Side-chain recognition between a minibinder and an SMI1/KNR4 family protein

The target was an SMI1/KNR4 family protein from Streptomycetaceae, possibly a single domain of it. Its site combined acidic helical surfaces with loops bearing aromatic, nonpolar and charged side chains.

Target sequence: MGEGERETWTTEEFGTSHEGAVGVLLADGSVPAPVFFDMSSGGGGQTVSQWSTYNGRYPRVPRAAALRAVCSCGWTGPAHELDWDQIGDQALAEAAGGTADTCAQNWDTHTSEVDRSAIPLPETFTELLAQLVTEIETLAKTSPLAALRAARQLEVTAARVAYWPAHEARQDTDPEEAANALGLDEDAARKLMARFGDWSPYR

Starting minibinder, 78 residues: MSSKDAITPEQMALLLKDLEAAAKSFLRRKLMQLEKEKKRSKTFSALIDKMKKAQIKKELPSFIQFHLSLIYYFYNAN

Backbone model:
């Protein structure tokens, strides 16, 4: 479906469980196929689904009727219709750049809602984590090795303290519920719980 | 190559403009994302800027290569 190359967006926490992009809708409401071009008589081709490609001005390139944010989780944002009388002969990427920016903002809102729907953490934890990040970043300005050591200690500590919660969640929590609580897809959530749940504190 | 894919000189000129516009549009959104990340980390803003600009440069050649492929394809069709 979105198999062609295109601009995509992710966040660090949710990774590819929420990968956003600008999606195209044709006049009939369908999603166009990615565009394939054979780069020569014997060479490989390139498959592209970048929204700015769909201007209807070249052979086999359909014209976008609307743009919308889409996400790998299946979420889609509101459609923003394109006014081709206003676009005229302009490059679609130029004429609809603002519409694409709006799509990116729609996706930012979507990931904020994913964050709010995930299992909440105590505000004090969030504040402590932000303070640790600030301290490591400050330390890195004068002592990169000390900052690296601090980050390594955080990595080791996270693995150690997550062992029993991951083990228990994997056994006692419905996979879909766990995924929703973490803001991940089920496969990503399963892999996270397996990674921490297999780590023994008595190594 | 196929004669049904032939384009006019005017369409070729538009394809070149499409390449420039697509690169600028992609760069603008990546720079907007970079500015958001710099605001989140004042301590590292200069390093984030350098690292993200290097990442954007890598992605920009790939994106431009797509549009060069379009130009090459339509050139061979003519």

At the outset, the binder's first helix presented basic side chains to target E7, D101 and D108, its second helix laid nonpolar groups against target F37, V48 and Q50, and the connecting loop reached target E137. Each variant was made from the current lead, initially the starting design, and compared with it. All structures and binding effects were computed, and none was tested by experiment.

R29→K, in the first helix, was predicted to diminish binding. The arginine had formed salt bridges with target E7 and D101 and rested against target A100, whereas the lysine variant could not be placed reliably. Since the charge was preserved, arginine's reach and branched hydrogen-bonding group probably mattered.

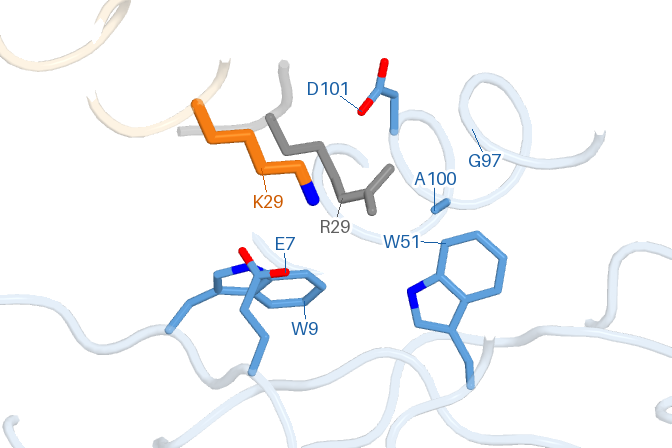
R29→K near target E7, A100 and D101, with the old side chain in gray, the new one in orange and target residues in blue. Throughout, dashed lines are the polar contacts of just the one model drawn; only those that persist from model to model count as bonds in the text.

Pairing A22→L in the first helix with Y72→F in the second left predicted binding about the same. The alanine had grazed target S52 and A93, and the leucine reached target Q50, while neither ring at position 72 held a steady contact. The pair was not retained.

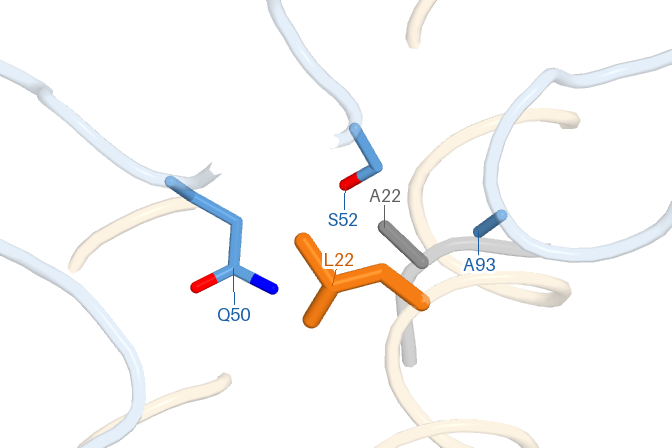
A22→L beside target Q50, S52 and A93.

S25→R in the first helix, with F63→Y in the second, was computed to be unfavorable. The serine had sat against target A93 and the phenylalanine against target Q50, but the variant had no dependable binding geometry. Arginine may have crowded a space suited to a small residue.

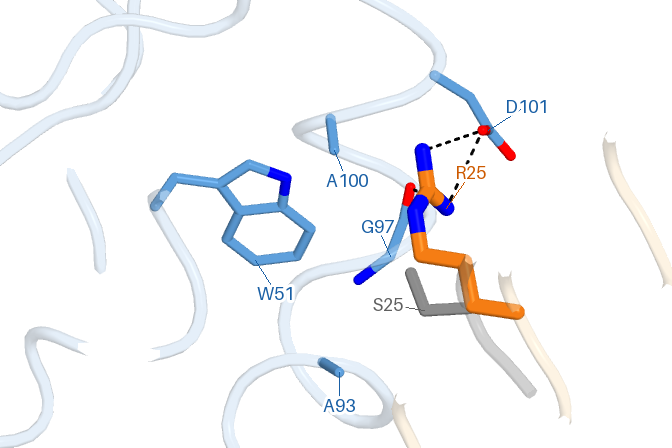
S25→R among target W51, A93, G97 and D101.

Combining F63→Y with L70→V, also in the second helix, was computed to be neutral, and the current lead stood. Tyrosine preserved the contact with target Q50, and valine that with target F37. This tolerance of tyrosine pointed to S25→R as the likelier liability in the preceding variant.

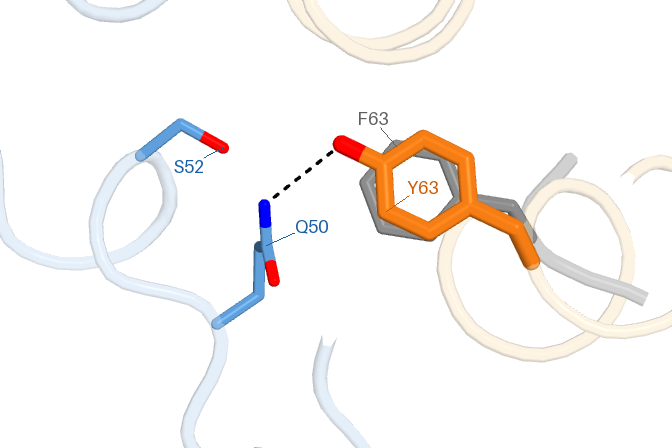
F63→Y beside target Q50 and S52.

R28→Q in the first helix and F74→I in the second made little predicted difference and were set aside. Glutamine only brushed target D101, where arginine had made a salt bridge, and isoleucine lost the ring's contact with target F37. Neither interaction appeared essential in this design.

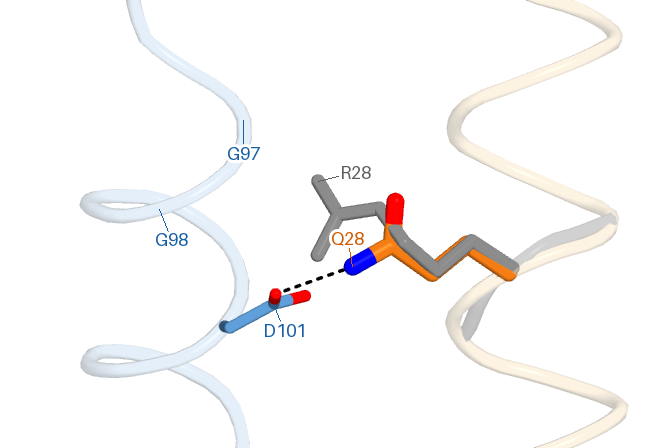
R28→Q near target G97, G98 and D101.

A22→P together with the loop substitution F44→Y was predicted to diminish binding. The alanine had lightly touched target S52 and A93, and the phenylalanine had leaned on target E137 and A140; afterward, the binder's placement was uncertain. Proline lacks a backbone hydrogen-bond donor and plausibly disturbed the helix, although it was not tested alone.

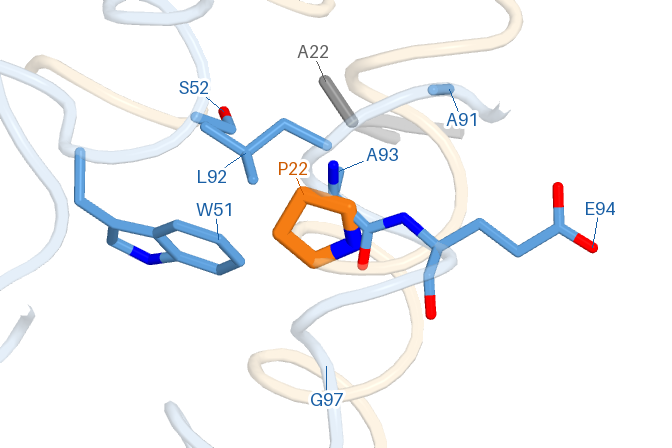
A22→P near target S52 and A93, with the variant superimposed on the earlier design's pose.

Two first-helix substitutions, D18→L and S25→Y, were jointly computed to be unfavorable. No reliable complex emerged. Leucine could not reproduce the aspartate's hydrogen bonds to target N55 and Y58, and tyrosine introduced bulk where serine had met target A93. Either could have been responsible.

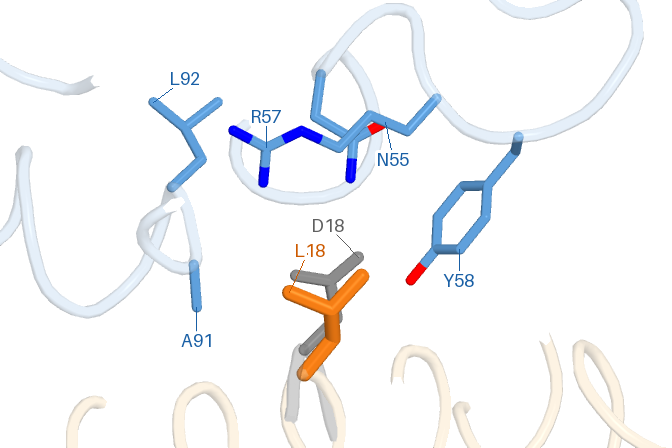
D18→L near target N55, R57 and Y58.

On its own, R28→T was predicted to diminish binding. The arginine had engaged target G97 and D101, and the threonine variant found no convincing placement. Because glutamine had been tolerated here, lost charge seemed a less likely cause than threonine's β-branched shape, which tends to suit helices poorly.

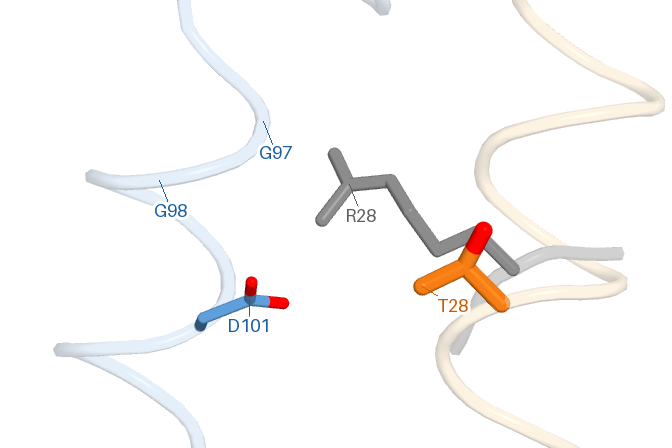
R28→T near target G97, G98 and D101.

Predicted binding was essentially unchanged by F63→L, which was not adopted. Leucine lay against target Q50 as phenylalanine had, suggesting that this contact did not require an aromatic ring.

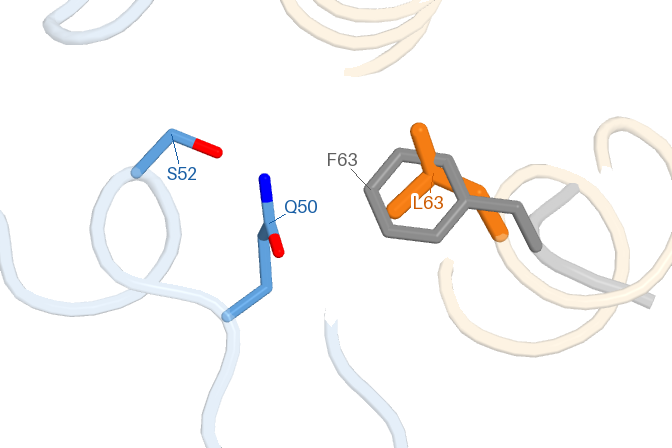
F63→L beside target Q50 and S52.

L47→N, early in the second helix, was predicted to boost binding greatly, and the variant became the current lead. Leucine had made no steady contact, whereas asparagine settled against target E137. Binder S41 and F44 gave up their contacts with that glutamate, and binder R29 gained packing against target D101 and A104. A small polar amide probably suited the acidic neighborhood better and allowed the adjacent loop to shift.

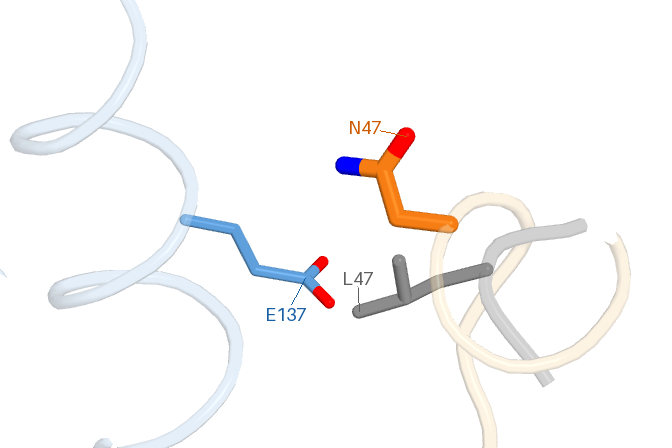
L47→N beside target E137, with the earlier binder superimposed on the variant's pose.

M12→F in the first helix and S45→T in the connecting loop were computed to be favorable, and both were carried forward. Threonine kept serine's hydrogen bond to target E137 and added packing, presumably through its methyl group. Position 12 had no steady contact before or after, while binder Q33 gained a hydrogen bond to the backbone of target A104. The two contributions could not be separated.

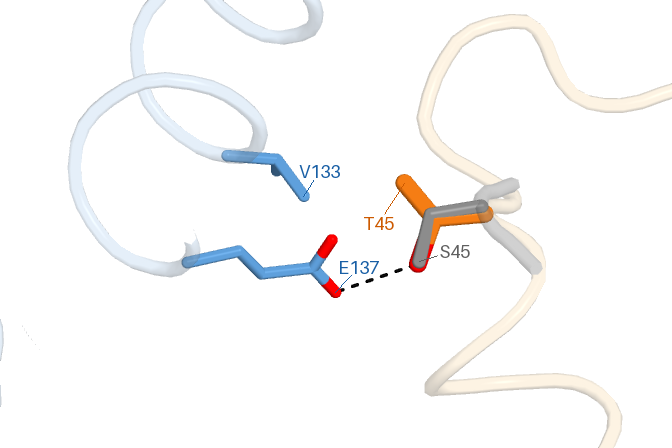
S45→T beside target V133 and E137.

The second-helix pair I48→T and Q65→E was predicted to boost binding by a large margin and joined the current lead. The isoleucine had skimmed target V133 and E137, the glutamine had no steady partner, and neither replacement held a contact. In the first helix, however, binder L14 and L15 came against target R57 and binder D18 formed a salt bridge with it, as binder Q11 lost contacts with that loop. The local contacts did not explain this distant rearrangement.

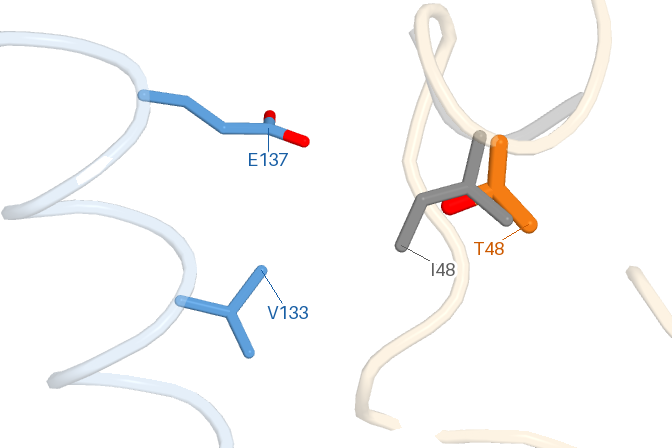
I48→T near target V133 and E137.

L14→W with A22→L, both in the first helix, was computed to be unfavorable. Tryptophan extended the old contact with target R57 to target Y58, and the new leucine again reached target Q50. Yet target R57 lost its salt bridge with binder D18 and its contact with binder L15, so the added contacts may have displaced more useful ones.

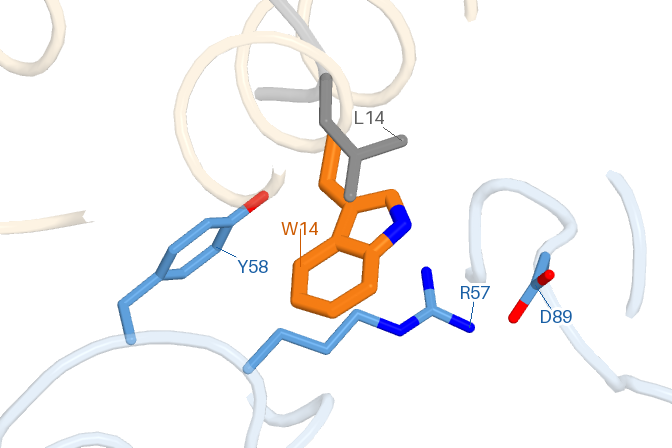
L14→W near target R57, Y58 and D89.

R28→A and L70→V together had no appreciable effect on predicted binding, leaving the current lead in place. Alanine surrendered the salt bridge to target D101, again suggesting that it was dispensable. Valine kept leucine's contacts with target F37, M39 and Y58 and added target V48, consistent with a patch that accepted either aliphatic group.

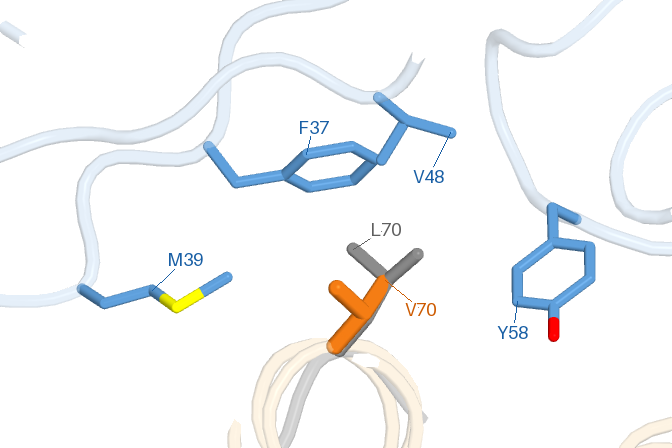
L70→V among target F37, M39, V48 and Y58.

F63→W was predicted to diminish binding sharply. Where phenylalanine had met only target Q50, tryptophan also pressed against target R6 and E7. Meanwhile binder D18 lost its bonds to target N55 and R57, though it gained one to target Y58. Since leucine and tyrosine had been tolerated earlier, the larger indole probably pushed the binder out of position.

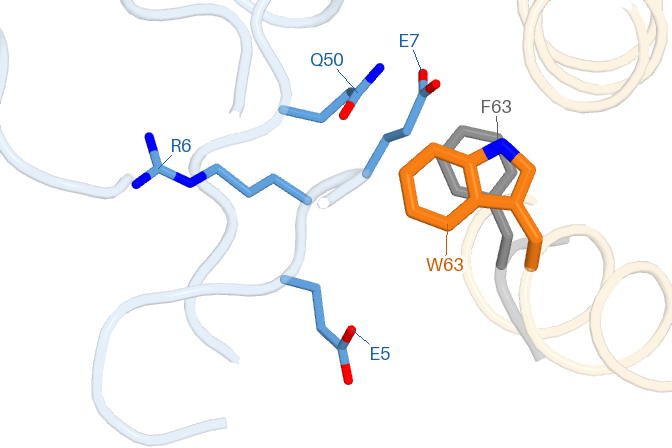
F63→W among target E5, R6, E7 and Q50.

A variant carrying R28→K and the second-helix substitution K52→Q was computed to be unfavorable. The new lysine maintained the salt bridge to target D101, but glutamine offered target E12 only a hydrogen bond in place of packing and a salt bridge. The bridge between binder D18 and target R57 also disappeared. Lost charge at position 52 was a plausible cause, though no variant isolated it.

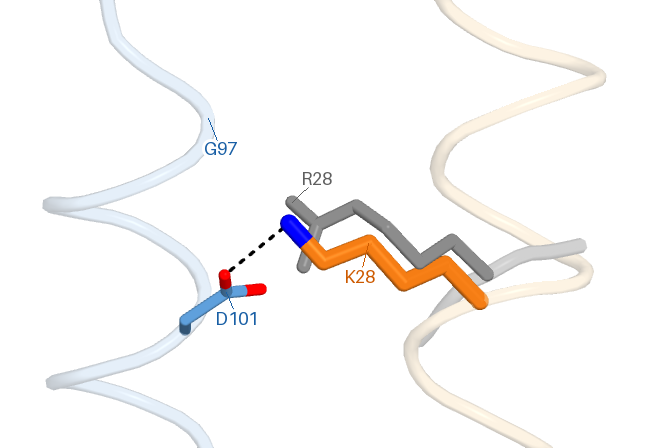
R28→K beside target G97 and D101.

Y73→E, late in the second helix, was computed to be strongly unfavorable. Tyrosine had covered target F37, D38 and M39. Glutamate kept the methionine contact and hydrogen-bonded to target S40 and S41, but these bonds apparently could not compensate for removing a ring from a largely nonpolar patch and placing a negative charge near target D38.

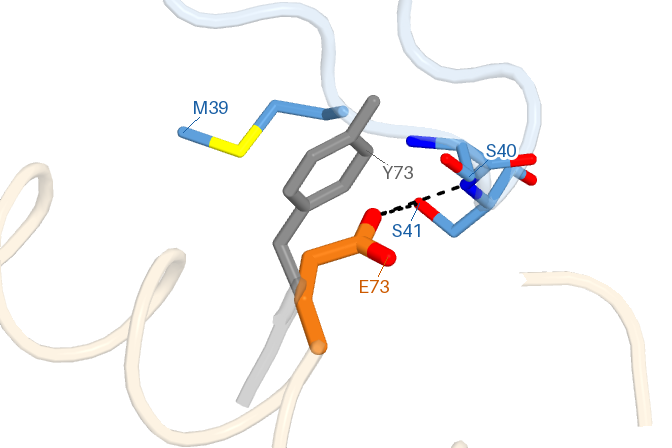
Y73→E near target M39, S40 and S41, with the earlier binder superimposed on the variant's pose.

The best design overall carried M12→F, S45→T, L47→N, I48→T and Q65→E. It was predicted to bind far better than the starting design, and its interface was modeled with confidence.

Final sequence: MSSKDAITPEQFALLLKDLEAAAKSFLRRKLMQLEKEKKRSKTFTANTDKMKKAQIKKELPSFIEFHLSLIYYFYNAN

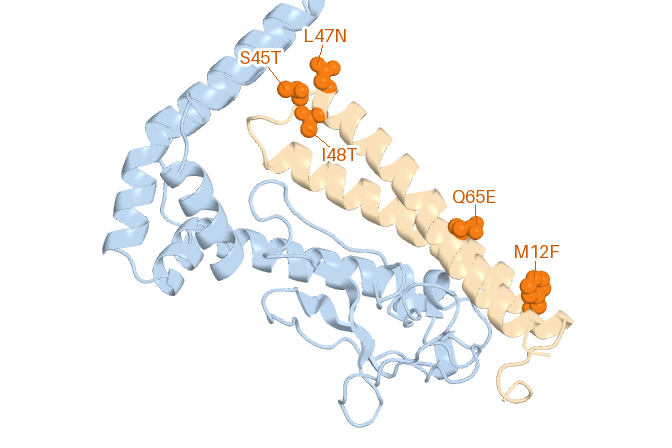
The whole final complex, with the target in pale blue, the binder in pale orange and side chains that differ from the start as orange spheres.

Along the binder's first helix, the predictions favored arginine at 29 to bridge target E7 and D101. Less directly, they supported a small residue at 25, and aspartate at 18 with leucines at 14 and 15 to surround target R57. Facing target E137, they favored compact polar groups, most clearly asparagine at 47, accompanied by threonine at 45. That threonine, like the changes at 12, 48 and 65, was supported only as part of a pair. On the second helix, the preferred pattern was lysine at 52 opposite target E12, leucine or a single aromatic ring at 63, and an aliphatic residue at 70 with tyrosine at 73 over target F37 and M39.

The predictions argued against lysine at binder position 29, threonine at 28, tryptophan at 63 and glutamate at 73 and, on the evidence of paired substitutions, against proline at 22 and large side chains at 14 or 25. Extra contacts from a bulky residue brought no predicted benefit when the grip on target R57 was loosened in exchange.